# Side-chain changes in a minibinder against 2-hydroxychromene-2-carboxylate isomerase

The target was 2-hydroxychromene-2-carboxylate isomerase from Pseudomonadota.

Target sequence: MSNYIVQAYWSFRSPYSYLSVARMLSMEREYALEWDLRIVYPLAIRRPGHFTLLRKNPLARPYFMIDSARVAEQLGLPFRRPTPDPIVQDPITLEVAEEQPYIRHLTHLGIEAVRRGCGLAFIDEISRLLWSGAVNDWHQDGHLEAAAKRAGLDLADMERTIAVDSALHEAIIESNHEALRSAGHWGVPTFAFEGEAFFGQDRLDTLLWSLRQHGMPTRNTLKS

Starting binder sequence: GETDAEYRERAIAKVRRDLEESLEELRQEYPEALRIFAENGPEALLRSFFPGMSEEEITADNLEEVMELLENYPIRIAQVESHLDALEQ

Here is the predicted structure of the unmutated complex.
Amino acid sequence: MSNYIVQAYWSFRSPYSYLSVARMLSMEREYALEWDLRIVYPLAIRRPGHFTLLRKNPLARPYFMIDSARVAEQLGLPFRRPTPDPIVQDPITLEVAEEQPYIRHLTHLGIEAVRRGCGLAFIDEISRLLWSGAVNDWHQDGHLEAAAKRAGLDLADMERTIAVDSALHEAIIESNHEALRSAGHWGVPTFAFEGEAFFGQDRLDTLLWSLRQHGMPTRNTLKS
Amino acid sequence: GETDAEYRERAIAKVRRDLEESLEELRQEYPEALRIFAENGPEALLRSFFPGMSEEEITADNLEEVMELLENYPIRIAQVESHLDALEQ
Repeated sequence: MSNYIVQAYWSFRSPYSYLSVARMLSMEREYALEWDLRIVYPLAIRRPGHFTLLRKNPLARPYFMIDSARVAEQLGLPFRRPTPDPIVQDPITLEVAEEQPYIRHLTHLGIEAVRRGCGLAFIDEISRLLWSGAVNDWHQDGHLEAAAKRAGLDLADMERTIAVDSALHEAIIESNHEALRSAGHWGVPTFAFEGEAFFGQDRLDTLLWSLRQHGMPTRNTLKS
Repeated sequence: GETDAEYRERAIAKVRRDLEESLEELRQEYPEALRIFAENGPEALLRSFFPGMSEEEITADNLEEVMELLENYPIRIAQVESHLDALEQ
């Protein structure tokens, strides 16, 4: 029996994407499941009109900040917003800058990590670097290199590849954006199996239930 | 295994196919959405995107969102075209 393949649309700047990784890892270990990891840019970049509509509600951002911290506490996960923010934006108007060196670099590294077969390990290490509060200035002092090494990756080699292949990486990211739209959702994390989408970190258990109803075995009972 | 050159060839071919399919979809959807809006207005457009929507769900916020969706078609088409062009270099 081959693994059940589930698409996972995921972003480095999404707090709920960070909050989903531990469960994704445990599900991959326990069940005959394989994540087809589809890294995307944050909503503010890939759908700026949609982001503008969300900004018109002055209560949405405060709720989102409270809720993500609350979910982290429920899950027993450390949680502090990254410093610096991977997105360059005005802190008052929330206008997104045209130049995005941090999130673009992280996203390209993520695409390359997936190519190298280390995508899940990479997003685990990097999202914890960004969101756990373990360091300040995640982008300095060799933190990225150390995190990549813990994921089994050579950061310097990856950076050489993404510098050469930047147009290909951008096209893959855009194709991930379009695939997410076709799956029927705009947000991340989103998990898709055979055309059905499950939006949110809090839908992972519903996804698991659905996969089990479709016959997905645990790895301890797997026979080929 | 697959060499770097073999990977690039396969990845470019796959992503070009995926983006060309997306572009075809967008180019078919946009003129139809424009026609519905022009002939029947934004409520009809909203119902065409979300057919099960009740009368109570036709709100100013939802009408504004559907207009944002309509306005996004040329932007998305141009983005997909730009990525396809960049792959040819």

All structures and effects on binding described here were computed by a prediction model, and none was measured in a laboratory.

## The target surface from Asp165 to Arg181

The first design made the change E29Y in binder helix 1, where Glu29 had formed a salt bridge with target Arg181. Predicted binding was much weaker than for the starting binder, which remained the running best. The model could not place the variant reliably. Tyrosine lacks a negative charge, so the loss of the ion pair was a likely cause.

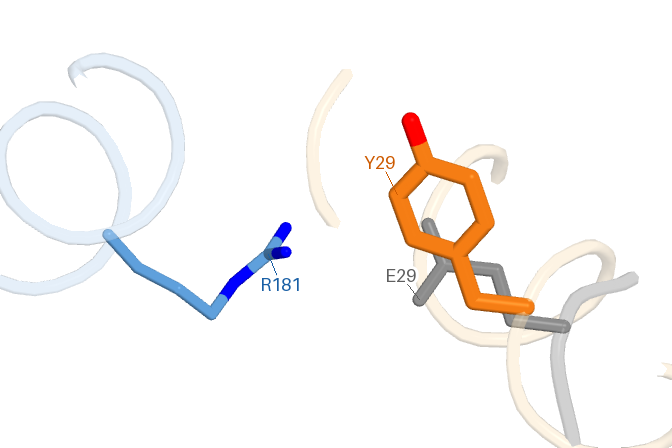
E29Y is shown with target Arg181, with the old side chain in gray, the new one in orange and target residues in blue. Dashes in these pictures mark polar contacts in a single prediction; the description keeps to bonds found in a majority of the models.

R8D+V80Y altered helices 1 and 4. Binder Arg8 had lain against target Asp165 and formed a salt bridge with it, while binder Val80 only grazed target Glu174 and Glu178. The pair was predicted to be severely damaging and was dropped. No dependable binding arrangement emerged. Aspartate could have repelled Asp165, and tyrosine could have crowded the glutamates, but the two effects were not separable.

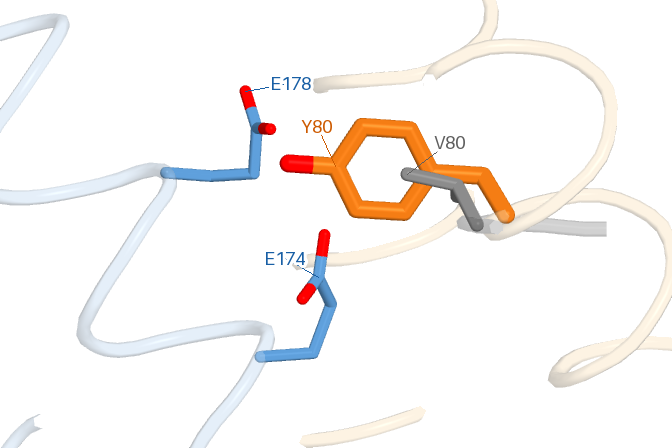
V80Y is shown with target Glu174 and Glu178, with the variant laid onto the earlier design's pose.

In helix 1, L19M replaced a leucine that rested on target Ala171, Glu174 and Ser175. The change was predicted to be tolerated, with no real gain, and was not kept. Met19 reached Glu174, Ser175 and Glu178 as the binder shifted. Binder Ala11 and Ile12 left target Leu168, while binder Arg8 moved against it and binder Lys14 paired with target Asp36, close to the like-charged Arg38. The flexible methionine seemed to exchange one set of contacts for a comparable one.

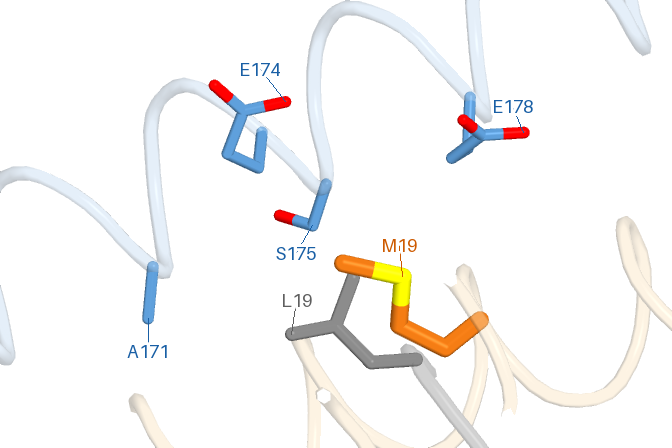
L19M is shown with target Ala171, Glu174, Ser175 and Glu178.

The next design, R76Q, removed the salt bridge between Arg76 of binder helix 4 and target Glu178. The modelled interface deteriorated sharply, so arginine stayed. The variant's position on the target was uncertain. Glutamine can form hydrogen bonds, but it is shorter and neutral, and probably could not replace the charge pairing.

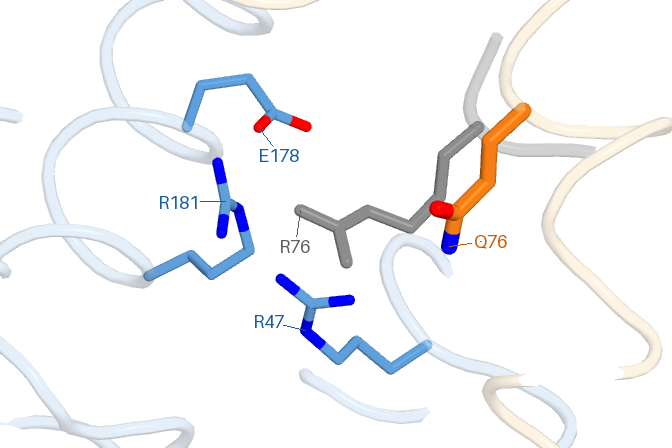
R76Q, laid onto the earlier design's pose, is shown with target Arg47, Glu178 and Arg181.

D18F changed a helix 1 aspartate that made only marginal contact with target Ser175. Predicted binding was weaker, and the starting binder was retained. The variant docked differently, with Phe18 against target Val88, Gln89, Asp90, Val96 and Ala97. An exposed aromatic ring may have favored this other patch without compensating for the original interface.

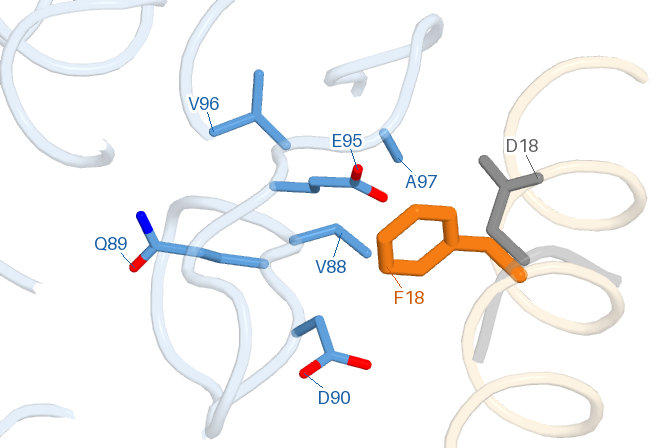
D18F is shown with target Val88, Gln89, Asp90, Glu95, Val96 and Ala97, with the old binder laid onto the new pose.

## Binder helix 4 and its partners in helix 1

Asn72, in binder helix 4, had no persistent contact with the target before the change N72D. The modelled interface improved, and this design became the running best. Asp72 formed a salt bridge with Arg47 in a target loop, although binder Glu68 lost its contact with target Leu53. Because aspartate and asparagine are nearly the same size, the added negative charge was the likely source of the gain.

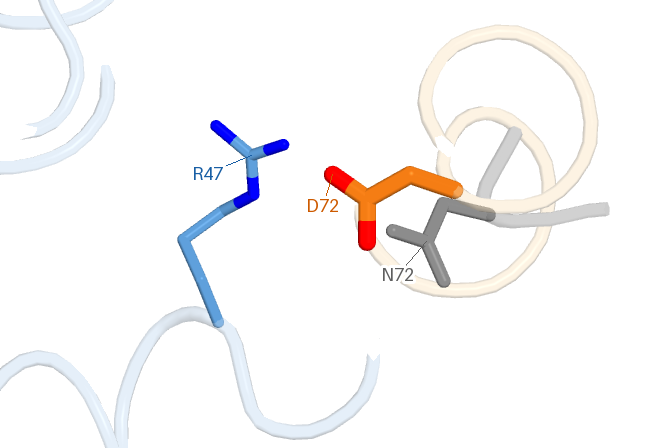
N72D is shown with target Arg47.

S22G+E64Y followed. Ser22 in binder helix 1 had touched target Glu178, and Glu64 in helix 4 had packed against target Leu53 while pairing with Lys56. Together the changes made predicted binding far weaker, and neither was carried forward. The model settled on no clear placement. Glycine tends to destabilize helices and tyrosine could not preserve the salt bridge, so either change might have been responsible.

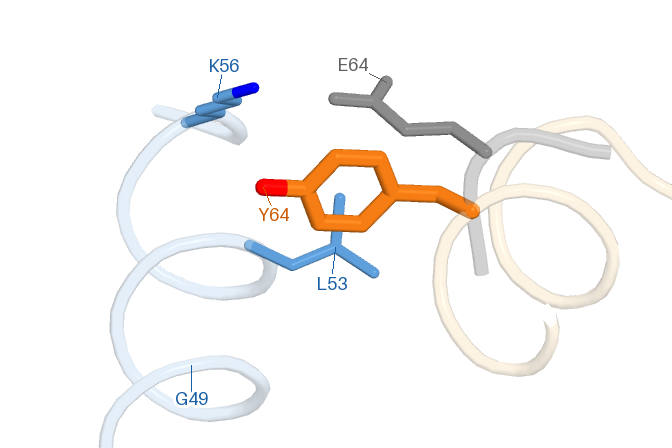
E64Y is shown with target Gly49, Leu53 and Lys56, with the variant laid onto the earlier design's pose.

R8A shortened the helix 1 arginine that supplied both packing and a salt bridge to target Asp165. It was predicted to be highly damaging relative to the running best and was discarded. Ala8 merely brushed target Leu168. This single change suggested that the long, positive side chain mattered in its own right, consistent with the earlier design containing R8D.

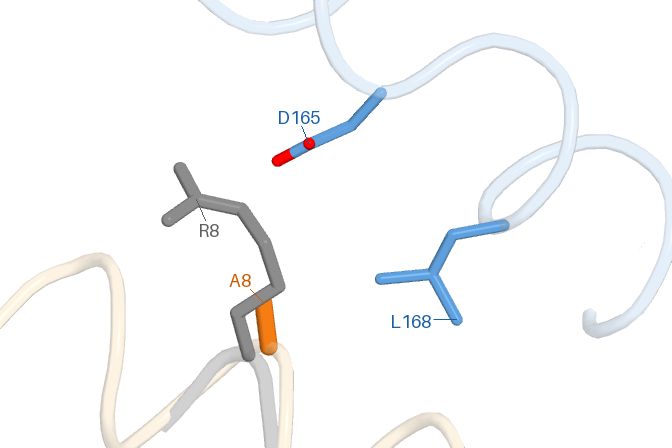
R8A is shown with target Asp165 and Leu168.

In D18N+H83M, the residues replaced were binder Asp18, at the fringe of target Ser175, and His83 of helix 4, which lay on target Glu170, Ala171 and Glu174. The modelled interface deteriorated greatly, leaving the running best unchanged. No reliable complex was obtained. Methionine may have suited this largely acidic patch poorly, but a contribution from D18N could not be excluded.

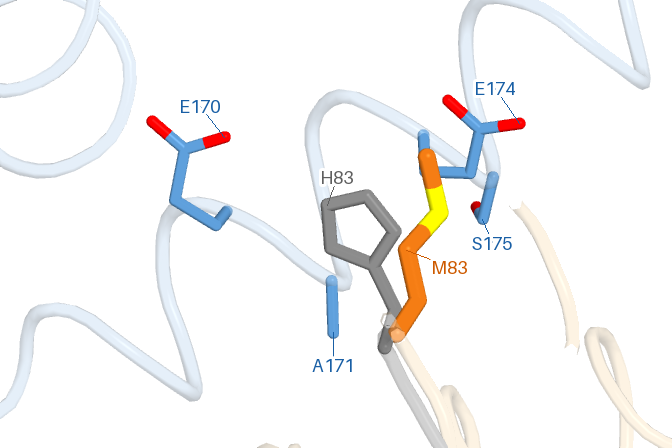
H83M, laid onto the earlier design's pose, is shown with target Glu170, Ala171, Glu174 and Ser175.

## Around target Glu178 and Leu53

L26I exchanged a helix 1 leucine, only lightly in contact with target Glu178, for its isomer. Predicted binding was stronger, and the change joined N72D in the running best. Ile26 still barely reached Glu178. Elsewhere, binder Tyr7 gained a hydrogen bond to the backbone of target Arg115, and binder Glu68 returned to target Leu53. Binder Asp4, Glu65 and Val80 lost contacts with target Arg115, Leu53 and Glu178, respectively. These exchanges did not clearly explain the gain.

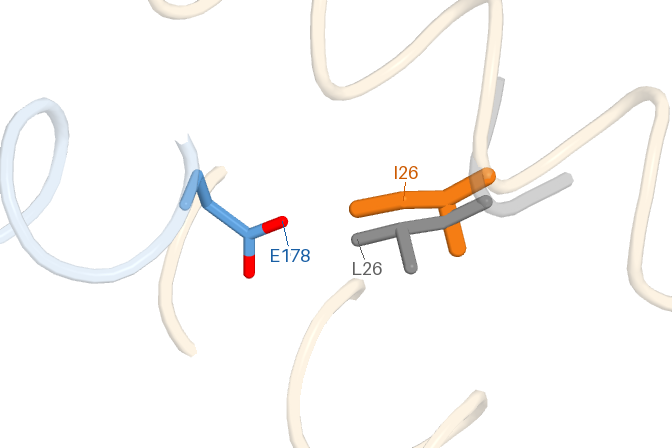
L26I is shown with target Glu178.

The next design carried R76I. Binder Arg76 was then paired with target Glu178 and also lay against the like-charged Arg181. The change was predicted to be strongly damaging and was rejected. As with glutamine, the binder could not be positioned with confidence. Any relief of repulsion from Arg181 apparently counted for less than losing the arginine's reach and its salt bridge.

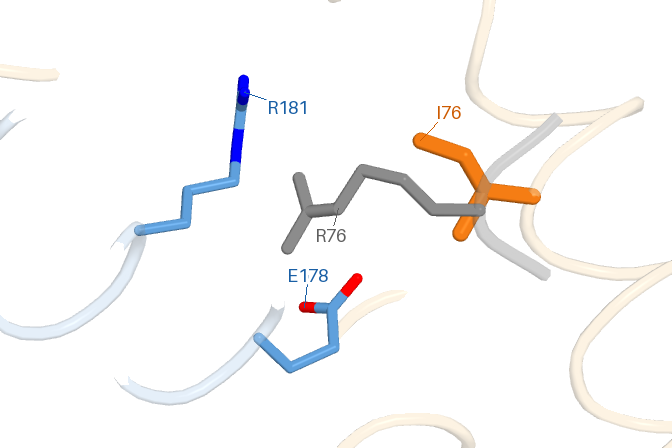
R76I is shown with target Glu178 and Arg181, with the variant laid onto the earlier design's pose.

D61L+H83N combined a change at Asp61, a binder loop residue with no lasting target contact, with another at His83, which rested on target Glu170, Ala171 and Glu174. The combination was predicted to be advantageous, and both changes entered the running best. Leu61 packed against target Leu53, while Asn83 kept the histidine's partners and added a hydrogen bond to the Ala171 backbone.

The binder also shifted. Its Phe49 met target His50, Ile26 settled onto Glu178, and Asp4 regained its salt bridge with Arg115. The Tyr7 hydrogen bond, the pairing of Glu64 with target Lys56 and the packing of Glu65 on His50 were lost. Both the hydrophobic contact at position 61 and the polar one at 83 could have helped, but neither change was tested alone.

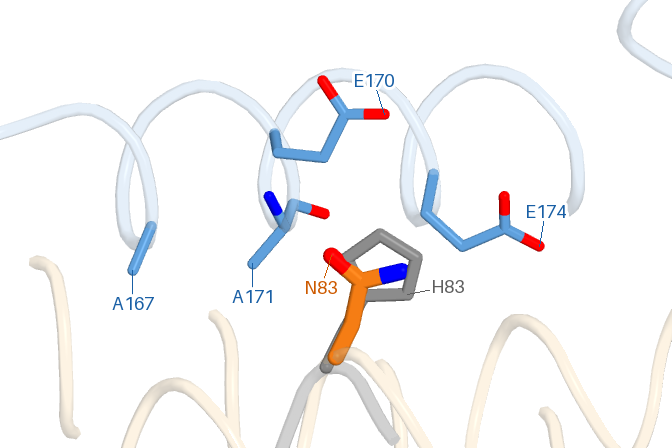
H83N is shown with target Ala167, Glu170, Ala171 and Glu174.

Glu25 in binder helix 1, by then hydrogen-bonded to target Ser182, was the site of E25Y. Predicted binding was essentially unchanged, and the running best stood. Tyr25 made no sustained contact with the target, suggesting that the hydrogen bond had contributed little.

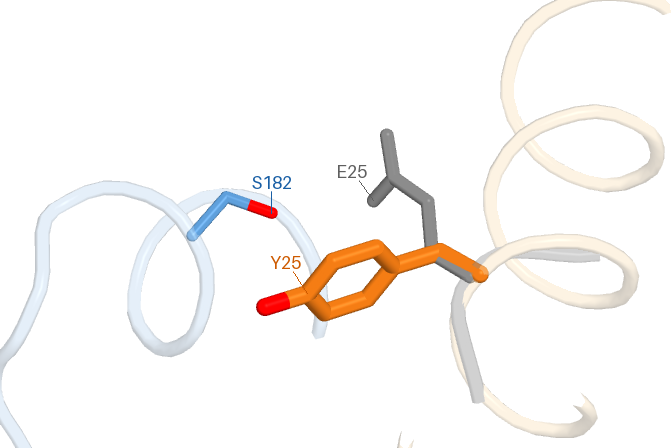
E25Y is shown with target Ser182.

R76Y again replaced the binder arginine that paired with target Glu178, which now also packed on Arg47 and sat near Arg181. The modelled interface deteriorated, and the change was not adopted. Tyr76 lay against both target arginines but had no salt bridge. Binder Ala60 and Val80 gained contacts, whereas Leu19 left target Ala171 and Asp72 left Arg47. Aromatic packing on the arginines may have offered partial compensation, but all the neutral replacements pointed to a preference for positive charge facing Glu178.

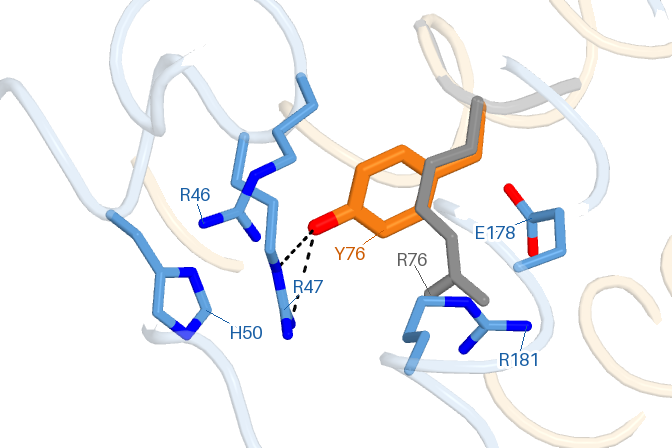
R76Y is shown with target Arg46, Arg47, His50, Glu178 and Arg181.

## Binder helix 1 and the target's Arg47 region

V15T+S22D changed two helix 1 residues: Val15, which sat on target Ala171 and Ile172, and Ser22, which touched target Glu178. The pair was predicted to be tolerated but brought no advantage, so it was set aside. Both new residues kept those contacts, although binder Phe50 lost its packing on target Leu53. Threonine probably served because it resembles valine in shape. Aspartate beside Glu178 carried no evident net penalty in this combination.

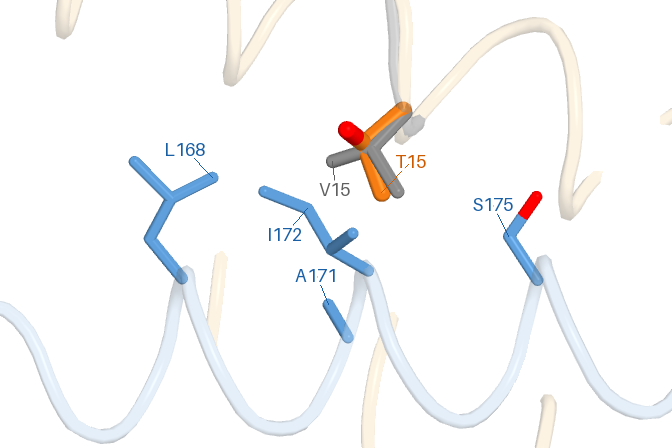
V15T is shown with target Leu168, Ala171, Ile172 and Ser175.

D72K reversed the charge of binder Asp72, which packed on target Arg47 and Gly49 and was hydrogen-bonded to the Gly49 and His50 backbone and to the His50 side chain. Predicted binding fell steeply, and aspartate was retained. Lys72 lay against the like-charged Arg47 without those hydrogen bonds, and binder Phe49 and Phe50 lost contacts with target His50 and Leu54, respectively. Repulsion and the loss of a hydrogen-bond acceptor were plausible causes, matching the predicted order of aspartate, then asparagine, then lysine.

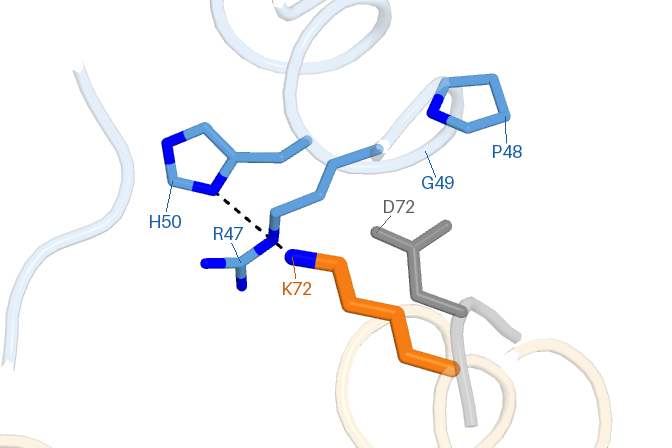
D72K is shown with target Arg47, Pro48, Gly49 and His50.

Y7V removed an aromatic ring in binder helix 1 that packed against target Arg115. The change was predicted to be about neutral and was not taken forward. Val7 had no stable target contact, and the salt bridge from binder Asp4 to Arg115 also disappeared. This edge of the interface therefore appeared dispensable.

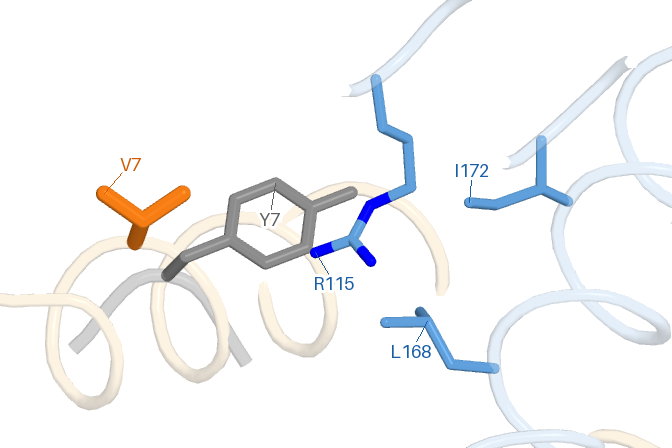
Y7V is shown with target Arg115, Leu168 and Ile172.

## What the target wants from a binder

The best design overall carried L26I+D61L+N72D+H83N. Its predicted binding was much stronger than that of the starting binder, and its interface was modelled with confidence.

Final binder sequence: GETDAEYRERAIAKVRRDLEESLEEIRQEYPEALRIFAENGPEALLRSFFPGMSEEEITALNLEEVMELLEDYPIRIAQVESNLDALEQ

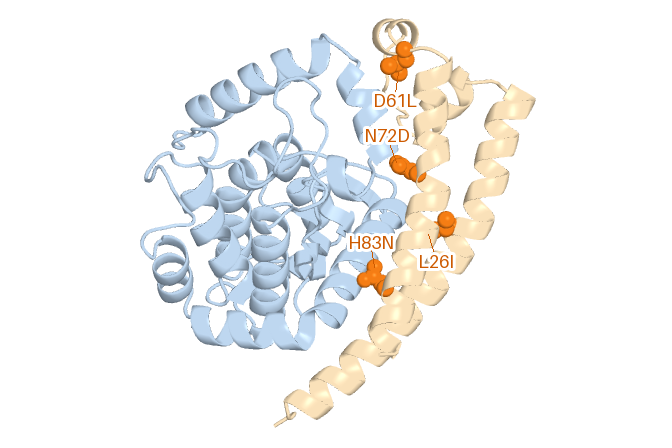
The final complex is shown with the target in pale blue, the binder in pale orange and the side chains that differ from the start as orange spheres.

The predictions favored complementary charges at specific binder positions: Arg8 facing target Asp165, Arg76 facing Glu178, Glu29 facing Arg181, and Asp72 beside Arg47, where it could also accept hydrogen bonds from Gly49 and His50.

Nonpolar packing accompanied these anchors. Binder Ala11, Ile12, Val15, Leu19 and Leu87 covered target Leu168, Ala171 and Ile172, while Phe49, Phe50, Leu61 and Leu69 gathered around His50 and Leu53, although most of these positions were never varied. Isoleucine was favored over leucine at position 26 for unclear reasons, and Leu61 and the small, polar Asn83 were favored as a pair.

The model left room for variation at binder positions 7, 19 and 25, and for Thr15 together with Asp22. It disfavored removing the charge at 8, 29 or 76, placing a positive charge at 72, and exposing phenylalanine at 18.